Researcher: The target is acylphosphatase from the Parcubacteria group: MKNIVRIRIRITGRVQGVGFRYFVRDAARKYYIKGLVKNNSDGSLEIDAESTRTNILSFIEEIKRGPAFSKVDQCETAVQEKTKGYSAFRVE

The starting nanobody, numbered sequentially along its chain, is: QVQLQESGGGLVQAGGSLRLSCVASGRINSDYDWVWFRQAPGKERKFVAAILDGKTLYAESVKGRFTISRDNAKNTVHLQMNSLKPEDTAVYYCHSGSEDDDKDYWGKGTQVTVSS

Here is the predicted structure of the unmutated complex.
Amino acid sequence: MKNIVRIRIRITGRVQGVGFRYFVRDAARKYYIKGLVKNNSDGSLEIDAESTRTNILSFIEEIKRGPAFSKVDQCETAVQEKTKGYSAFRVE
Amino acid sequence: QVQLQESGGGLVQAGGSLRLSCVASGRINSDYDWVWFRQAPGKERKFVAAILDGKTLYAESVKGRFTISRDNAKNTVHLQMNSLKPEDTAVYYCHSGSEDDDKDYWGKGTQVTVSS
């Protein structure tokens, strides 16, 4: 890996309908993360994140806290073999 | 230039344990990230465990059963695999790189076969 790590994150719990996607976007701005966040049909939140390893790790710790009225039951992470080269962070 | 060599694979019964090692030759420093991936027959290569900036990350399917560790003095990373299941059967690959280095280094893989 050069300077950029790609990690997919899946968050379960009370994580939809609580402003979580916008919380993630704000965290992504704070830690210089590119990628996307979306709601999955099973009630989980999916994040595809690219940044330096330090920024990614800080981002993950903030995501685990979540916004007010959320409850994070699990935060699954998977380092990806290849980056996609995101240029921005998008809420889908 | 860095070369990675995995070892420790083999045949083991379900519930058993294996310890994989990945030894780096050449110049590698403590800033390198280490990732284990695995590839089951006919499947994509998938994340197993990583050390990034001194922090460990695990795929959900292996949490509590696998432990990644690093021995910087010996340029070696280990993957301790306990409570093995048939679905852990795969070729396990070691991967290393750093933020300061353009190069990705891959091992050739070591086969792990878990029989029921």

Modeller: All structures and binding effects here are computed predictions, not measurements.

Researcher: The first candidate carries D100Y and D104Q in CDR3, where neither aspartate steadily touches the target. Is predicted binding better or worse?

Modeller: Better, so this becomes the template, the best design so far. Y100 grazes target M1, Q104 makes no steady contact, and binder V35 now meets target V79. Shedding negative charge may help, but neither mutation can be credited alone.

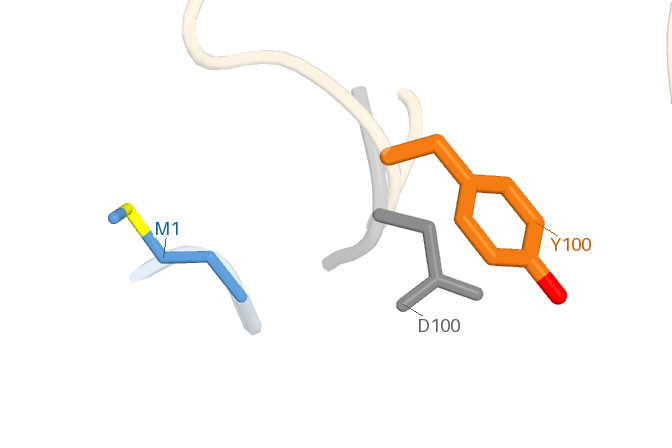
D100Y beside target M1, with the old side chain gray, the new one orange and target residues blue. In every panel, a dashed line is a polar contact in that particular model; some don't hold up in repeat predictions, and the text doesn't count them.

Researcher: Binder D101 has a backbone hydrogen bond to target N3. Does D101Y impair modelled binding?

Modeller: Yes, severely. Y101 has no steady contact, and binder S98 also loses its backbone bond to N3. The bulky ring may rearrange CDR3.

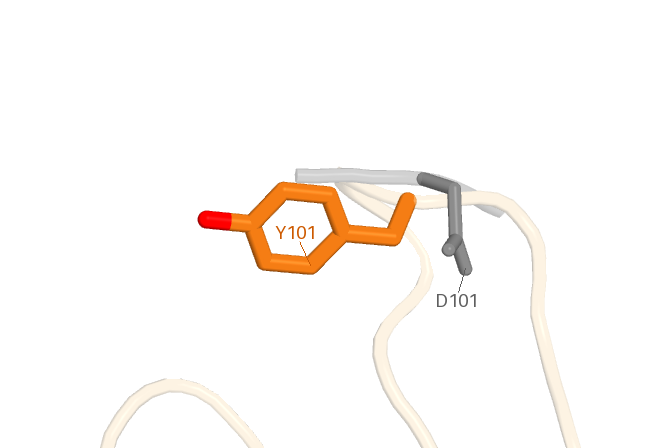
Close-up of D101Y.

Researcher: Binder L52, in CDR2, lightly touches target V5, I7, R53, L57 and V79, while Y100 grazes target M1. Is L52N with Y100N predicted to bind more tightly or loosely?

Modeller: Far more loosely, with no reliable pose. I suspect asparagine suits the mostly hydrophobic patch at 52 poorly, though this pair cannot show that.

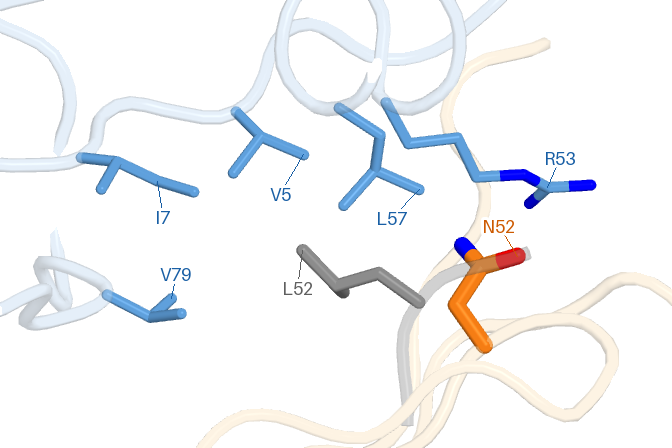
L52N laid onto the template's pose, with target V5, I7, R53, L57 and V79.

Researcher: In CDR1, D31 has a backbone hydrogen bond to target R53. Is D31W a predicted gain in affinity?

Modeller: No, a loss. W31 keeps no steady contact, so the large ring probably shifts the backbone away from the arginine.

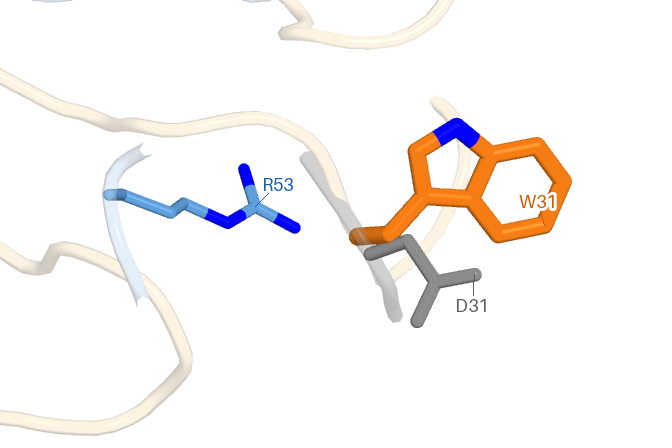
D31W with target R53.

Researcher: G97, in CDR3, just reaches target N3. Does G97T leave computed binding better or worse?

Modeller: Better, and the template takes it. T97 still only brushes N3, but binder Y100 now rests against target K2, suggesting that threonine repositions the loop.

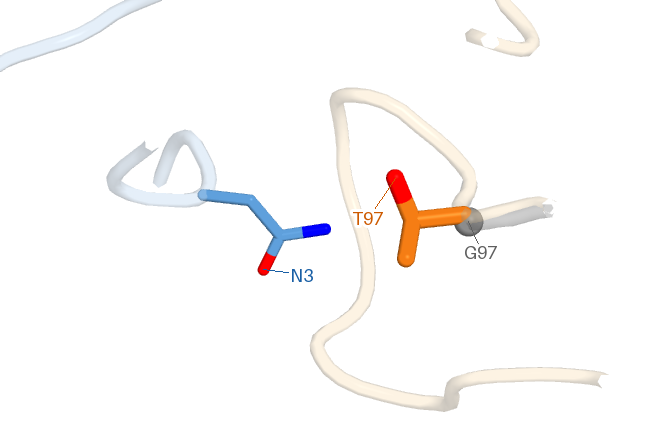
G97T with target N3.

Researcher: A59, in CDR2, skims target T77. Does A59G impair predicted binding?

Modeller: No, it stays about level, and the template keeps alanine. Glycine skims T77 too, so the methyl group seems to contribute little.

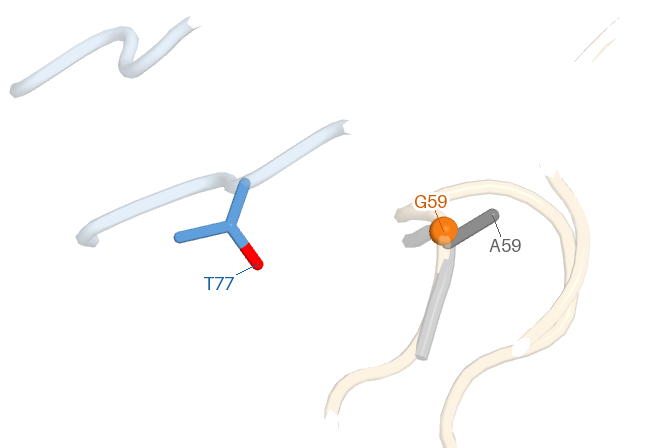
A59G with target T77.

Researcher: Take L52N alone, replacing the leucine near target V5, I7, R53, L57 and V79. Is modelled binding tighter or looser?

Modeller: Much looser, and no dependable pose emerges. This mutation suffices to do the damage. Light as its contacts are, leucine probably covers hydrophobic surface where an amide would give up water without finding good partners.

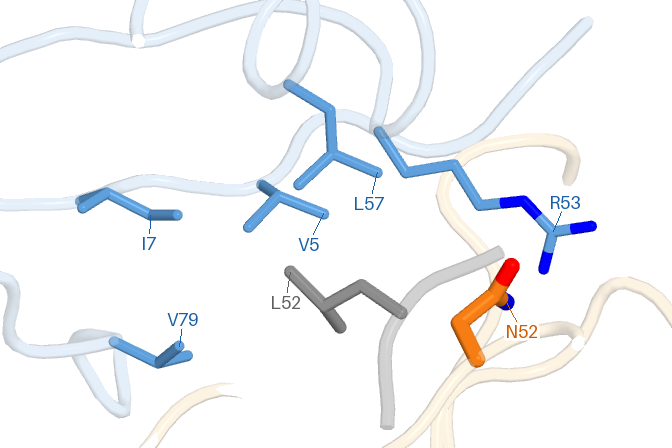
L52N laid onto the template's pose, with target V5, I7, R53, L57 and V79.

Researcher: Binder L57, in CDR2, brushes target I7, T77 and V79. Binder E99 forms salt bridges with target K2 and R53 and a backbone bond with N3. Does L57N with E99Y gain predicted affinity?

Modeller: No, it loses a great deal, and the pose is uncertain. Removing either the hydrophobic side chain or the acid between two positive charges could be responsible.

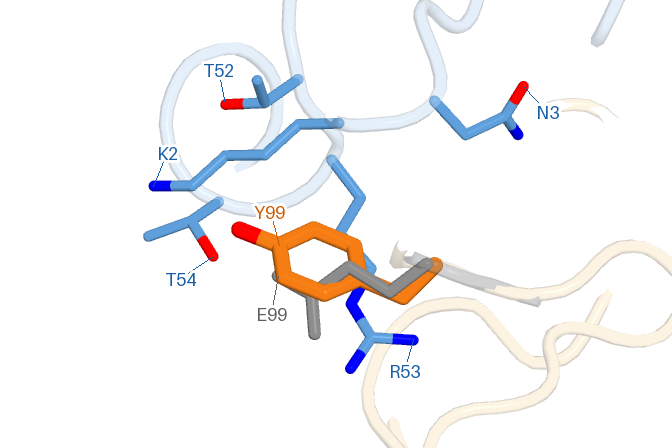
E99Y with target K2, N3, T52, R53 and T54.

Researcher: Y32, in CDR1, barely reaches target R53. Is Y32R computed to bind better or worse?

Modeller: About equally, so the template stands. R32 is just as marginal, although binder Y100 leaves target K2. The position probably sits too far out for the like charges to matter much.

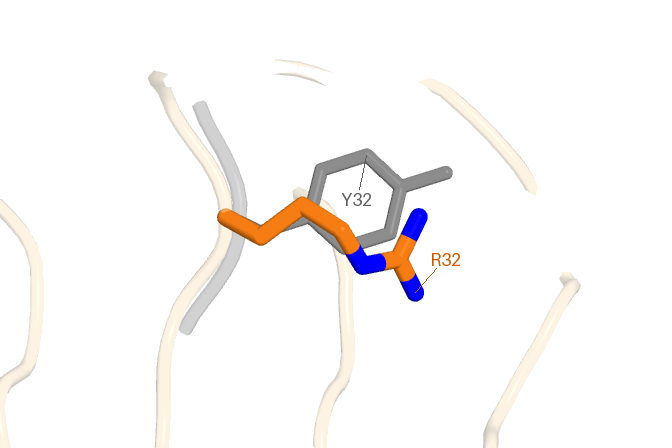
Close-up of Y32R.

Researcher: Binder L57 lies loosely by target I7, T77 and V79, and Y58 by T77. Does L57M with Y58M impair predicted binding?

Modeller: No, it is roughly unchanged, and neither is kept. M57 settles against I7 and M58 skims T77, while binder K55 loses target L57. Methionine plausibly preserves the hydrophobic character this strand surface suits.

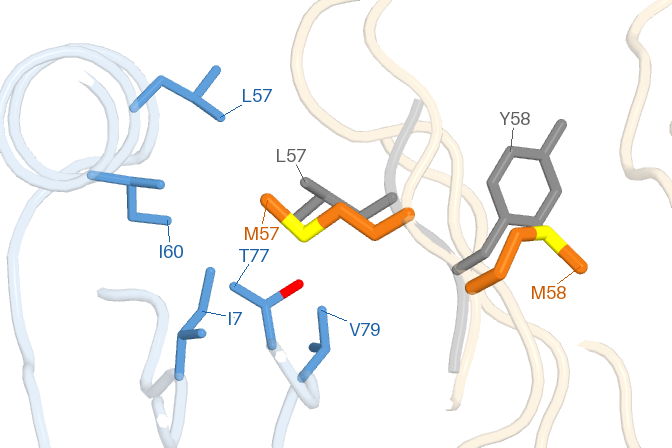
L57M and Y58M with target I7, L57, I60, T77 and V79.

Researcher: D31 bonds to target R53 through the backbone, and Y32 grazes it. Is D31E with Y32E expected to bind more tightly or loosely?

Modeller: Far more loosely. E31 keeps the bond, but E32 has no steady contact. Binder E99 loses its backbone bond to target N3 and its packing on R53, and Y100 leaves target K2. Extra acid near an arginine sounds attractive, yet the pair appears to disturb CDR3.

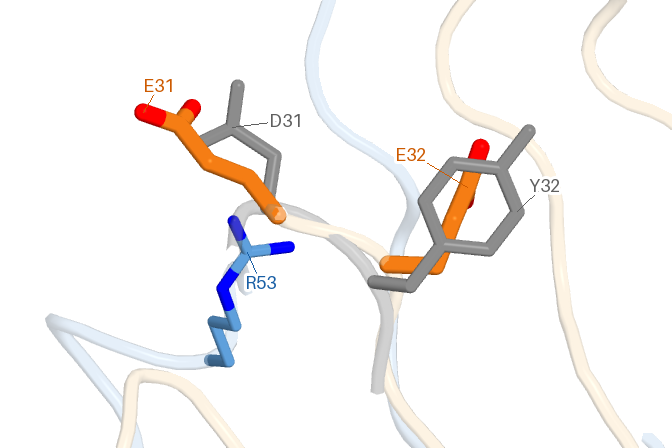
D31E and Y32E with target R53.

Researcher: In CDR1, S30 brushes target R53, while D33 lies against it in a salt bridge. Is S30G with D33S a computed gain in affinity?

Modeller: No, a large loss, without a trustworthy pose. Serine cannot replace that charge pairing, the likelier cause, though glycine may also loosen the loop.

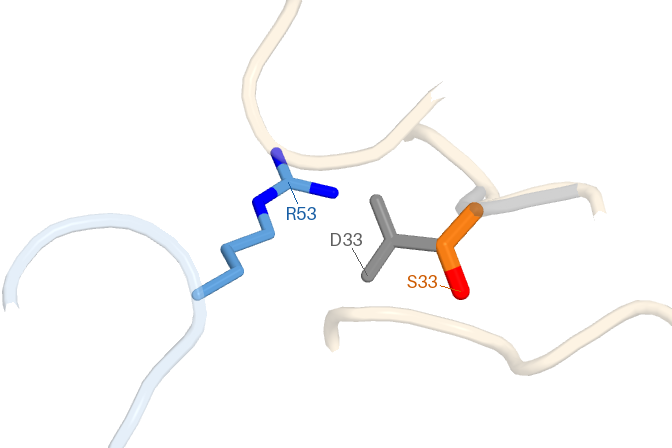
D33S laid onto the template's pose, with target R53.

Researcher: Binder V35 sits against target V79, which L52 also borders in its hydrophobic patch. Is predicted binding better or worse with V35Y and L52Y?

Modeller: Much worse, and the binder cannot be placed with confidence. Two aromatic rings may overcrowd the space around V79, or either alone may be too large.

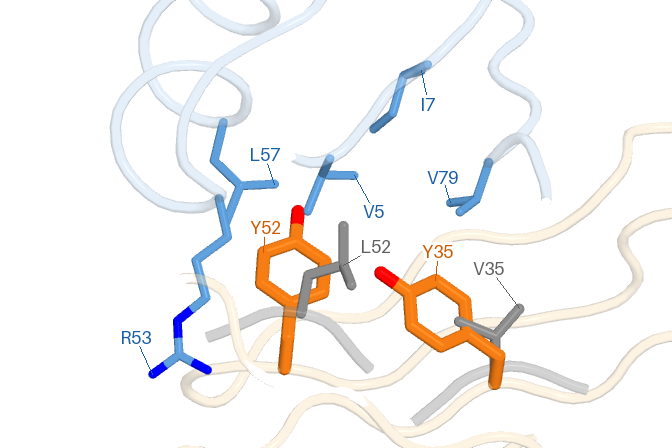
L52Y and V35Y laid onto the template's pose, with target V5, I7, R53, L57 and V79.

Researcher: Does L52R, replacing that same leucine beside target R53 and its hydrophobic neighbours, impair modelled binding?

Modeller: Yes, heavily, leaving no convincing pose. Arginine would put charge on a nonpolar patch next to another positive charge. Together with the other replacements, this suggests 52 needs a moderately sized hydrophobic residue.

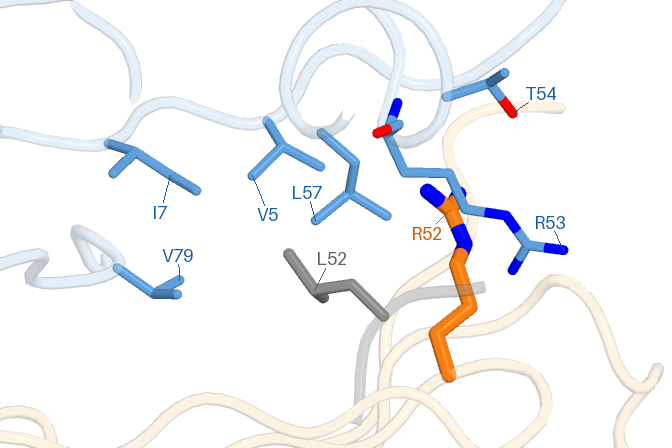
L52R laid onto the template's pose, with target V5, I7, R53, T54, L57 and V79.

Researcher: Binder D53, in CDR2, has a salt bridge to target R53 and a hydrogen bond to T54. Binder D101 has its backbone bond to target N3. Is D53L with D101P predicted to bind more tightly or loosely?

Modeller: More tightly, and both enter the template. L53 lies along target R53, T54 and L57 in the helix, while P101 nestles against target M1 and N3. Nonpolar packing apparently outweighs the lost polar bonds, and proline may brace the loop where tyrosine did not. Their separate contributions are unknown.

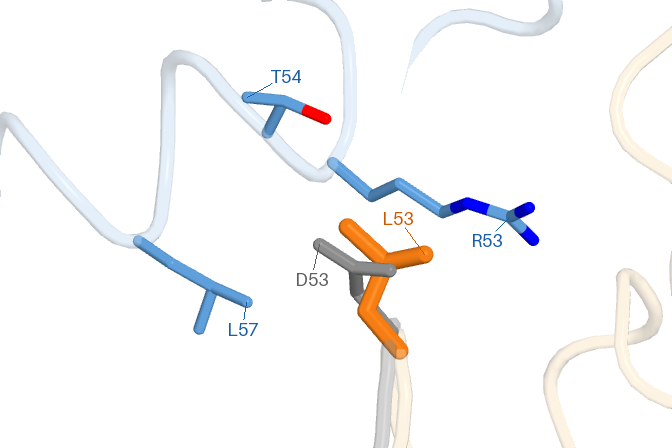
D53L with target R53, T54 and L57.

Researcher: Binder E99 now has a salt bridge to target K2 and a backbone bond to N3. Does E99D gain computed affinity?

Modeller: No, it is about the same, so glutamate stays. D99 keeps both interactions and adds a salt bridge to target R53. Either length of acid seems to serve.

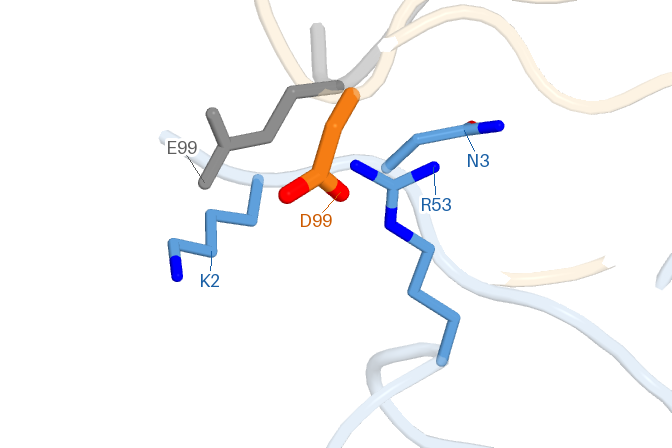
E99D with target K2, N3 and R53.

Researcher: Binder D33 pairs with target R53, and Y100 rests on target K2. Do D33K and Y100F leave predicted binding better or worse?

Modeller: Far worse, with no reliable pose. Lysine would turn attraction to R53 into repulsion, a likelier cause than losing tyrosine's hydroxyl, although neither mutation is isolated.

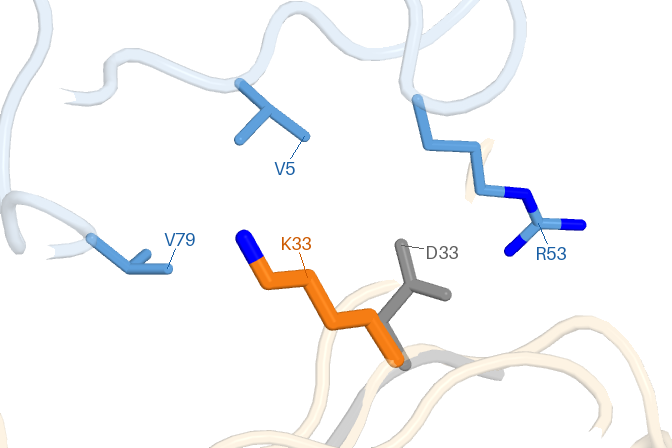
D33K laid onto the template's pose, with target V5, R53 and V79.

Researcher: Binder T97 now hydrogen-bonds to target N3. Does T97G impair modelled binding?

Modeller: No, it improves, and glycine returns to the template. G97 only grazes target R53, while binder K55 and Y100 lose their packing on target L57 and K2, so contacts don't explain the gain. With L53 and P101 present, the loop may prefer glycine's flexibility.

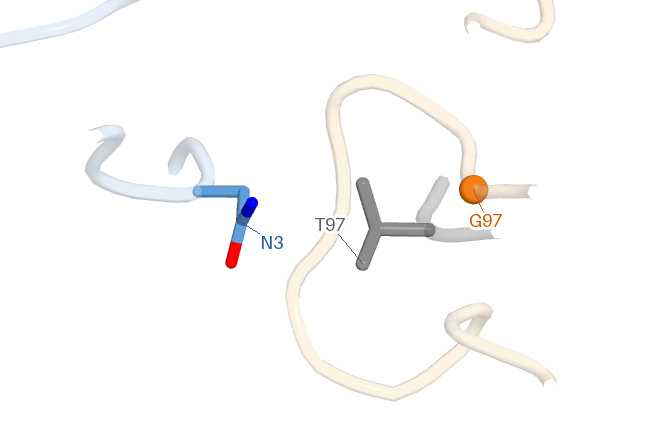
T97G with target N3.

Researcher: Binder Q104 brushes target N3. Is Q104S expected to bind more tightly or loosely?

Modeller: Much more loosely, so glutamine stays. S104 has no steady contact, and binder P101 slips off N3, although E99 gains a salt bridge to target R53. Glutamine may support the loop's shape, but these small shifts hardly explain so large a drop.

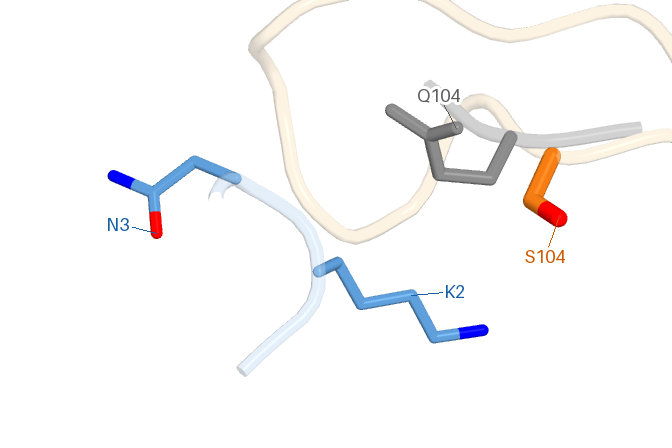
Q104S with target K2 and N3.

Researcher: Which design comes out best overall?

Modeller: The template left by T97G, which differs from the start by D53L, D100Y, D101P and D104Q. It is predicted to bind far better than the start, with a confidently modelled interface: QVQLQESGGGLVQAGGSLRLSCVASGRINSDYDWVWFRQAPGKERKFVAAILLGKTLYAESVKGRFTISRDNAKNTVHLQMNSLKPEDTAVYYCHSGSEYPDKQYWGKGTQVTVSS

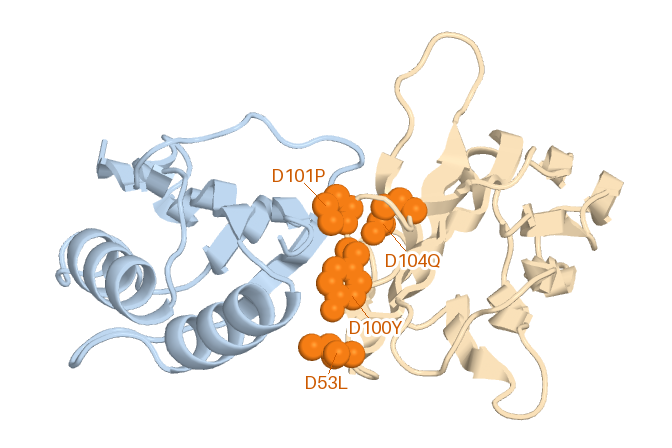
The final complex, with the target pale blue, the binder pale orange and side chains that differ from the start as orange spheres.

Researcher: What does this target want from a binder?

Modeller: The predictions favor surrounding target R53 with an acid at binder 33, a backbone bond from D31 and leucine at 53. Beside it, they favor L52 over the hydrophobic patch around target L57, with leucine or methionine at binder 57. The target's N-terminus suits an acid at binder 99, pairing with K2 and bonding through the backbone to N3, and a compact proline at 101. Q104 is preferred to serine, while the choice at 97 appears to depend on the other mutations.

In the framework, binder F37, F47, R45 and W106 cover target A78 to E81, with R45 and E81 forming a salt bridge. Binder K55, in CDR2, pairs with target E61. None of those is varied, so their importance is inferred from contacts alone.

The predictions argue against polar or charged residues at binder 52 and large rings at 31 or 101. From paired mutations only, they also discourage losing the acid at 33 or 99, putting glutamates at 31 and 32, and crowding 35 and 52 with tyrosines.